# Nanobody edits at the surface of CysO-cysteine peptidase

Target, a bacterial CysO-cysteine peptidase: MIIHLKLEDYLTMVQHARKTAPVEDCGLIGGRIDEATGEKFVEKVFFLTNIDHSEEHFSLDPKEQFAAVKELRAQGLELLGNWHSHPASPSRPSEEDKRLAYDSRASYFILSLNGGEPVLNSFHIEKRTDVSKEDLRIR

Starting binder, a 115-residue nanobody: QVQLQESGGGLVQAGGSLRLSCAVSGITVSTSVMYWYRQAPGKQRELVAIINDEGGIKYADSAKGRFTISRDNTKNTVYLQMDNLKPEDTAVYYCNAFSENEDYWGQGTQVTVSS

Backbone model:
């Protein structure tokens, strides 16, 4: 899957994740899907409350999720996936991340702060076990 | 102008201890998210520990149970106490601060653990 993310959205995600460390930052990703190519274009990044208050896993606040989806619908945008940060581990899904990946149509974005230089990747997760890295283009 | 100055590195035998200090000027440690990173020869820089402005602390798996991050707000200084050192802890250790949407890095201090 090819996914387009604006540089300013990437930088905002990094800043927000750096500020909330060591708690995992998280949220939702909304945008458009090009009908001809199937490519995803991120238009909106939501920063939601991690109700687990955890450095190692996350759960999105259900009220905030509902409000975000409602906002996307009002703007004619689609929910493309979710994102969370790994303050102390690489940008790849943990076993817990895979187990909770119920929607194979979603893109799972993971921002790692482990390496000193932030690394953002997006993943397709099939059958909650099969992980493939998506072609994330930040411009 | 912001400066981060690490100190306390050196040569130590396996099983030994060192305390690293990061003296900070130009920004306030108590309102910043403070990180320790390290870089071993031929490896990528990796996280060691985080302390945030609310006192939340996290360690990398390699540091848990052996290293302790702390701060002294009156001295505007962050510490990394490293106990039971192992040869694989040999690296340059870097202090890093995130304050007001800006990153600041120290010059690093060498830690060498001999067997």
């Amino acid at each position: 899957m090819i996914i387009h993310l604006k540089l300013e959205d990437y930088l905002t995600m990094v800043q927000h994740a750096r500020k909330t460390a060591p708690v995992e930052d998280c949220g939702l990703i909304g945008g458009r899907i090009d009908e001809a190519t199937g490519e995803k274009f991120v238009e909106k990044v939501f920063f939601l409350t991690n109700i687990d208050h955890s450095e190692e896993h996350f759960s999105l606040d259900p009220k905030e999720q509902f409000a975000a989806v409602k906002e996307l619908r009002a703007q004619g945008l689609e929910l493309l996936g979710n994102w969370h940060s790994h303050p102390a581990s690489p940008s790849r899904p943990s076993e817990e991340d895979k187990r909770l990946a119920y929607d194979s149509r979603a893109s799972y974005f993971i921002l790692s702060l482990n390496g000193g230089e932030p690394v953002l990747n997006s993943f397709h997760i099939e059958k909650r076990t099969d992980v493939s890295k998506e072609d994330l283009r930040i411009r | 102008q912001v400066q981060l100055q690490e100190s306390g590195g050196g040569l130590v035998q396996a099983g030994g201890s060192l305390r690293l200090s990061c003296a900070v000027s130009g920004i306030t440690v108590s309102t910043s998210v403070m990180y320790w990173y390290r870089q071993a020869p031929g490896k990528q820089r990796e996280l060691v520990a985080i302390i945030n402005d609310e006192g939340g602390i996290k360690y990398a798996d390699s540091a848990k149970g052996r290293f302790t991050i702390s701060r002294d707000n009156t001295k505007n200084t962050v510490y990394l106490q490293m106990d039971n050192l192992k040869p694989e802890d040999t690296a340059v250790y870097y202090c890093n601060a995130f304050s007001e949407n800006e990153d600041y890095w120290g010059q690093g201090t060498q830690v060498t653990v001999s067997s």

The site comprises a helical stretch of the target (Q15, A17, R18, K19) and loop residues A21 to V23, H53, E55, E56, P87, A88 and L113 to G116. The binder's CDR1 and CDR3 face the helix, CDR2 lies over P22, and the framework meets L113 to G116. Numbering is sequential along each chain, with no antibody scheme applied.

All structures and outcomes here are model predictions, not experimental results. Each design is made from and compared with the template, the best binder so far. Edited positions always belong to the binder.

## 1. I50->M and D103->E

The binder with I50->M and D103->E is predicted to bind far less avidly than the template. No reliable pose emerges. In the template, I50 rests against target A21 and P22, and D103 forms a salt bridge with target R18. Both edits extend the side chain, and either could disturb a close fit.

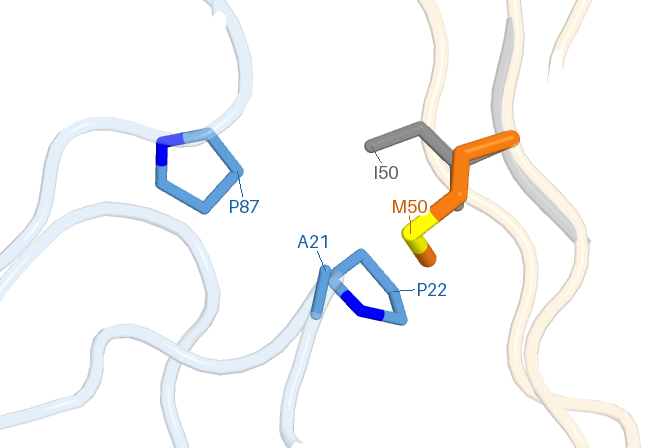
I50->M overlaid on the template pose near target A21, P22 and P87, with the old side chain gray, the new one orange and target residues blue. Each close-up shows one of several predicted models, with close polar atoms joined by dashes; the text follows the consensus of the predictions, so the two can differ.

## 2. N101->Y

The binding prediction for N101->Y is a loss. This CDR3 position lies against target Q15 with either side chain, and binder D53 gains a salt bridge to target K19. These contacts do not explain the decline.

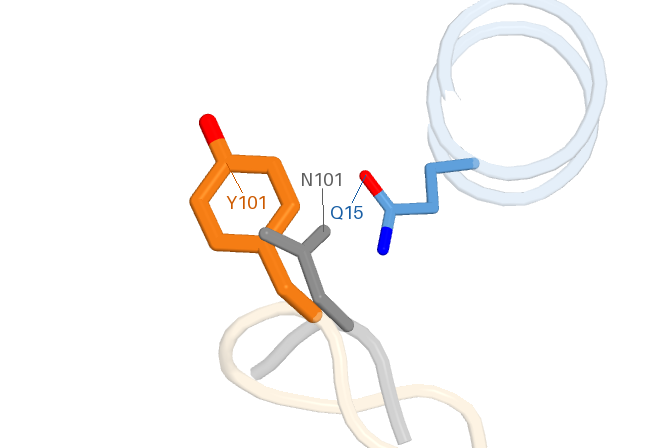
N101->Y beside target Q15.

## 3. N96->F

With N96->F, the modelled interaction is reinforced. In CDR3, a hydrogen bond to target R18 gives way to packing against it. Binder Y37 gains a hydrogen bond to R18, while Y35 loses its packing there and D103 its salt bridge. An aromatic ring plausibly suits arginine's long chain and flat, charged tip. F96 enters the template.

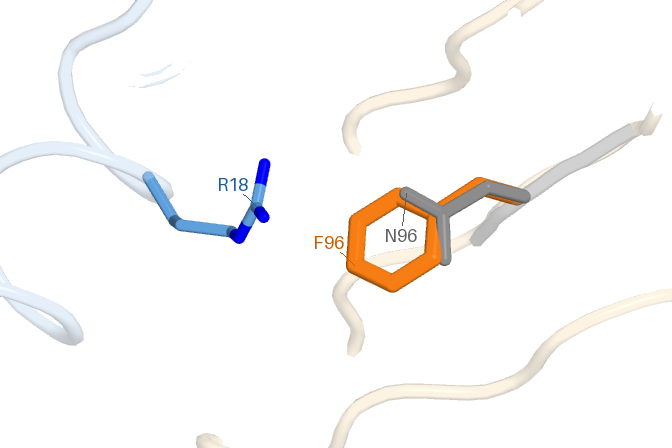
N96->F beside target R18.

## 4. N52->L and G56->Y

With N52->L and G56->Y, the binder is expected to bind far less avidly, and its placement is uncertain. In the template's CDR2, N52 hydrogen-bonds to the backbone of target A21 and lies against P22, which G56 only grazes. Leucine cannot make that bond, and tyrosine may crowd the loop.

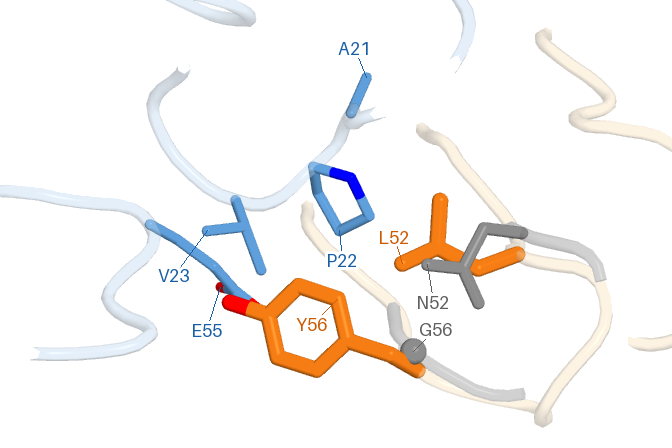
N52->L and G56->Y overlaid on the template pose near target A21, P22, V23 and E55.

## 5. Y35->F and K58->T

For Y35->F with K58->T, the prediction is a large loss. Without its hydroxyl, CDR1 residue 35 loses a hydrogen bond to the backbone of target R18 and only brushes R18 and A21. In CDR2, T58 keeps contact with target P22 and hydrogen-bonds to E55, but gives up A88 and the salt bridge to E56.

Binder Y37 also loses its bond to R18. A restored D103 salt bridge and a new backbone bond from binder R45 to target G116 apparently fail to compensate.

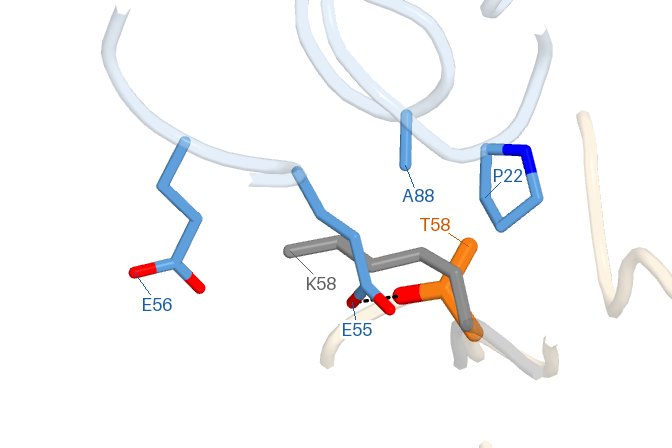
K58->T among target P22, E55, E56 and A88.

## 6. G56->M and F98->A

Together, G56->M and F98->A strengthen the predicted interaction. M56 lies across target P22 and V23, a nonpolar patch that glycine hardly reaches. In CDR3, A98 keeps only R18 of the three target residues that F98 covers (Q15, R18 and K19).

Elsewhere, binder V33 gains contact with A21, R45 a backbone bond to G116, and K58 a salt bridge to E55. The Y37 bond to R18, the N52 bond to A21 and the packing of N101 on Q15 disappear. Neither edit can be credited alone, and both enter the template, in which D103 again pairs with R18.

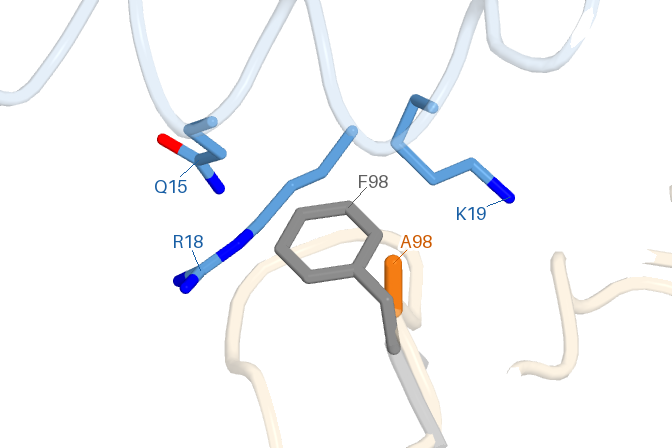
F98->A beside target Q15, R18 and K19.

## 7. I50->R and S99->M

The binder with I50->R and S99->M is predicted to bind far less avidly. It has no dependable pose. Arginine brings length and charge to the CDR2 position covering nonpolar target A21 and P22, whereas S99 in CDR3 only skims target K19. As in design 1, a longer residue 50 is a plausible but unproven cause.

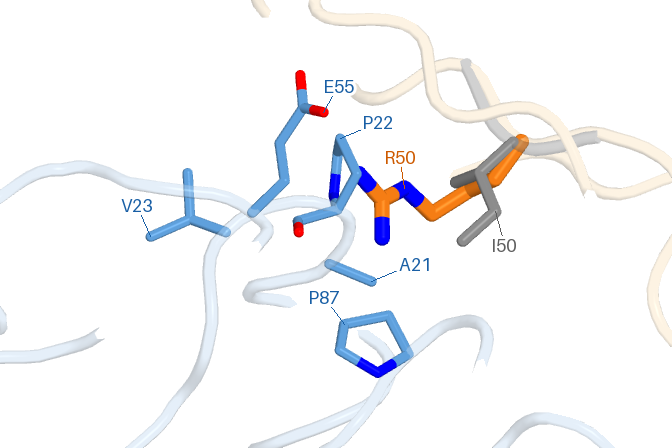
I50->R overlaid on the template pose near target A21, P22, V23, E55 and P87.

## 8. Y35->W and E100->M

The computed result for Y35->W with E100->M is a loss of binding. W35 keeps contact with target R18 and A21 and reaches L113, but lacks tyrosine's bond to the R18 backbone. In CDR3, M100 lies against target Q15 in place of a backbone hydrogen bond. Binder N52 regains its bond to A21, while V33 loses contact there. The added nonpolar surface seems a poor exchange for the lost bonds.

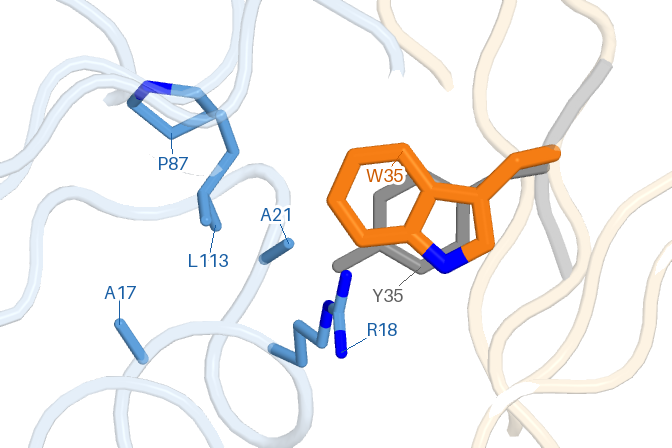
Y35->W among target A17, R18, A21, P87 and L113.

## 9. A98->L and D103->I

With A98->L and D103->I, the modelled interaction is severely undermined, and no pose can be trusted. Both CDR3 positions meet target R18 in the template. Isoleucine removes the arginine's charge partner, and leucine adds bulk beside it, although the starting binder accommodates phenylalanine at 98.

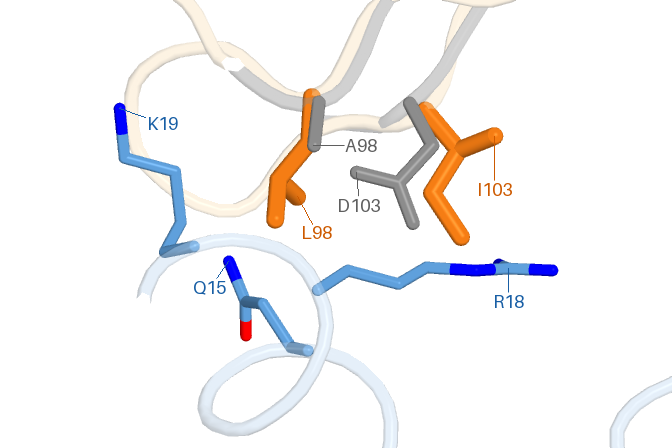
A98->L and D103->I overlaid on the template pose near target Q15, R18 and K19.

## 10. M56->V and F96->Q

The binder carrying M56->V and F96->Q is expected to bind far less avidly. The shorter V56 touches target P22 but no longer V23. Q96 hydrogen-bonds to target R18 in place of ring packing, and binder D103 packs closer to R18. Reduced nonpolar contact at either position could explain the drop.

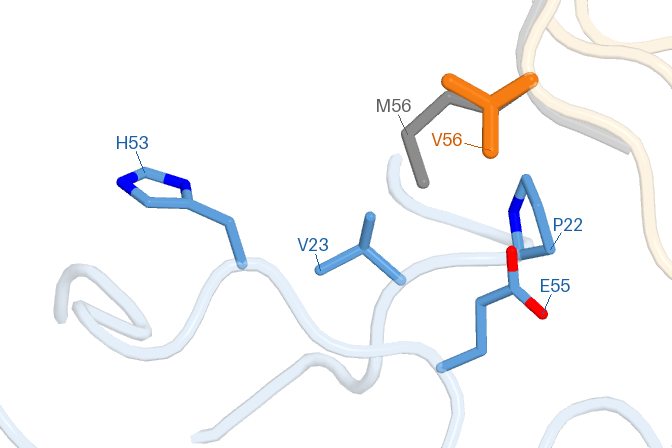
M56->V near target P22, V23, H53 and E55.

## 11. D103->R

The binding prediction for D103->R is a large loss. The complex has no reliable pose. This single edit replaces the salt-bridge partner of target R18 with a longer, positive side chain, so repulsion and crowding are likely causes.

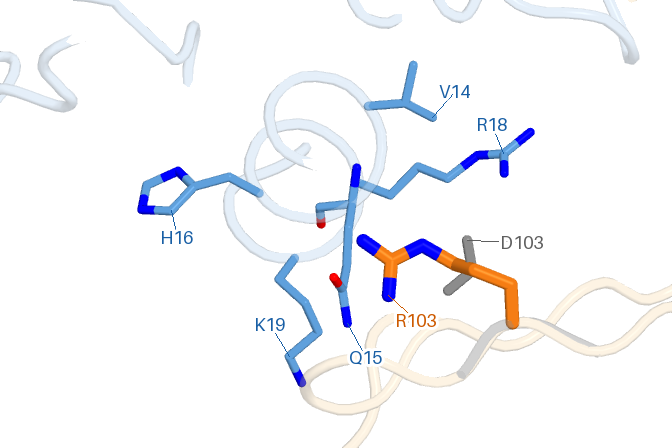
D103->R overlaid on the template pose near target V14, Q15, H16, R18 and K19.

## 12. V33->L and F96->W

With V33->L and F96->W, the predicted interaction is greatly weakened, and the binder's position is unresolved. In the template, V33 of CDR1 sits against target K19 and A21, and F96 against R18. Both replacements are larger, which suggests limited room at one or both positions.

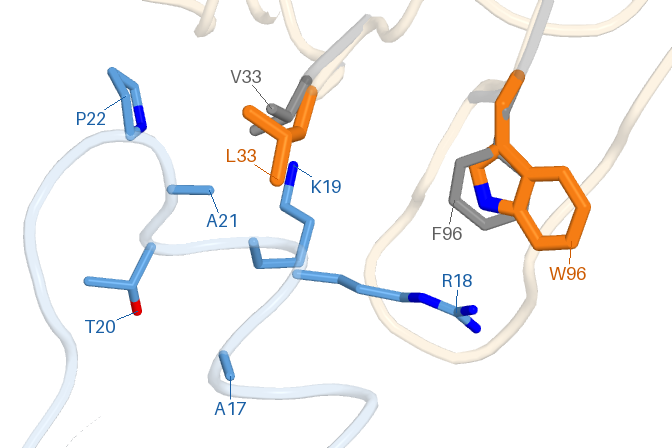
V33->L and F96->W overlaid on the template pose near target A17 to P22.

## 13. I57->L and E102->S

The binder with I57->L and E102->S is predicted to bind about as avidly as the template, which is retained. CDR2 residue 57 only grazes target P22 and E55 in either form, and CDR3 residue 102 has no lasting target contact. Their peripheral location probably explains the tolerance.

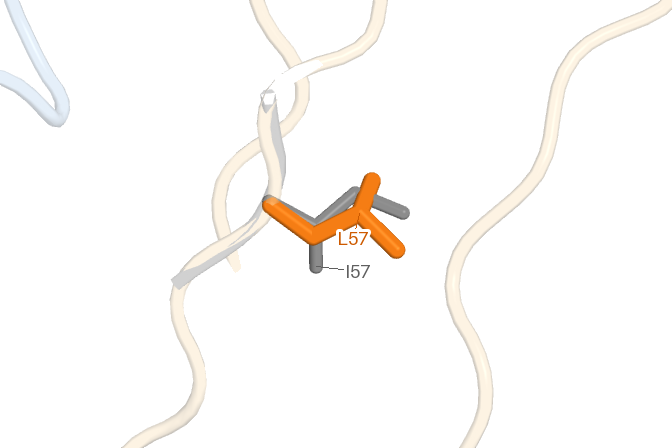
I57->L, with no target residue close enough to be drawn.

## 14. T31->I and M56->D

For T31->I with M56->D, the binding prediction is a loss. CDR1 residue 31 makes no stable target contact before or after. D56 keeps target P22 but loses V23, and places a negative charge near target E55, a likely mismatch. Binder K58 loses its salt bridge to E55, while N52 regains its bond to A21.

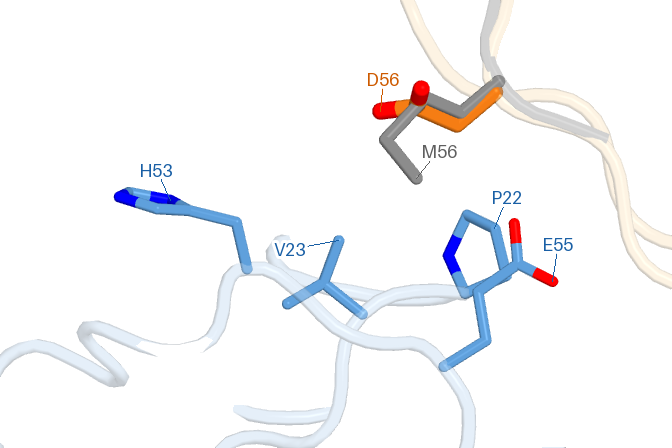
M56->D near target P22, V23, H53 and E55.

## 15. T31->S and V33->H

Under T31->S and V33->H, the modelled interaction is strongly undermined. Residue 31 again stays clear of the target. H33 keeps contact with target K19 and adds a hydrogen bond to its backbone, but both it and binder I50 lose A21. The larger ring may disrupt the close fit around this alanine.

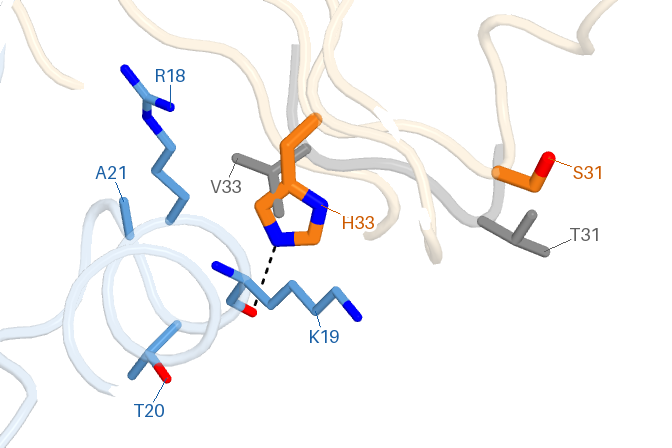
V33->H and T31->S, with target R18, K19, T20 and A21.

## 16. Y35->D and N101->A

With Y35->D and N101->A, the binder is expected to bind far less avidly and has no credible pose. Aspartate removes the ring that covers target R18 and A21, and is probably too short to bond to the R18 backbone. N101 scarcely meets target Q15, making position 35 the likelier cause.

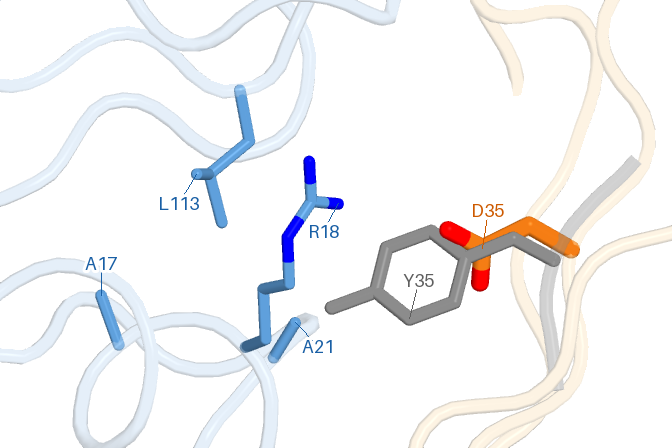
Y35->D overlaid on the template pose near target A17, R18, A21 and L113.

## 17. E54->T and F96->N

The computed outcome of E54->T with F96->N is a loss of binding. CDR2 residue 54 has no persistent target contact in either form. N96 restores the original hydrogen bond to target R18 at the expense of ring packing. This reverses design 3 and supports a preference for phenylalanine.

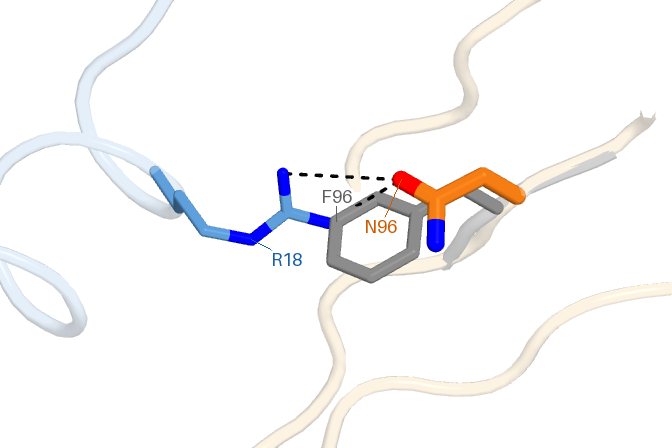
F96->N beside target R18.

## The resulting binder and what the target favors

The best binder is design 6, which carries N96->F, G56->M and F98->A. It is predicted to bind far better than the starting nanobody, with a confidently modelled interface.

Its sequence: QVQLQESGGGLVQAGGSLRLSCAVSGITVSTSVMYWYRQAPGKQRELVAIINDEGMIKYADSAKGRFTISRDNTKNTVYLQMDNLKPEDTAVYYCFAASENEDYWGQGTQVTVSS

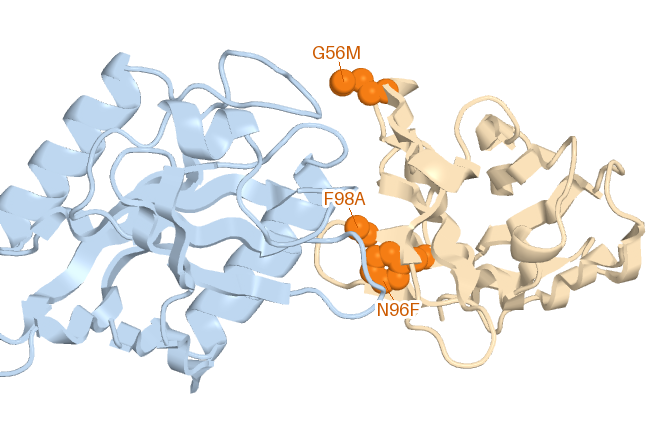
The final complex, with the target pale blue, the binder pale orange and the changed side chains as orange spheres.

The predictions favor surrounding target R18 with the binder's phenylalanine at 96, aspartate at 103 and tyrosine at 35, whose hydroxyl can reach the target backbone. Alanine suffices at 98 alongside M56. Over target K19 and A21 to V23, they favor compact nonpolar residues at 33 and 50 and a longer methionine at 56. Lysine at 58 complements target E55 and E56. Framework Y37, R45, L47 and W105 hold the L113 to G116 loop, although no edit tests them.

The predictions disfavor a positive charge at 103, polar residues at 96, larger side chains at 33 or 50, short, acidic or aromatic residues at 56, tyrosine at 101 and replacement of Y35. Positions 57 and 102 appear tolerant. Only N96->F, N101->Y and D103->R are tested alone, so the other preferences are inferences from paired edits.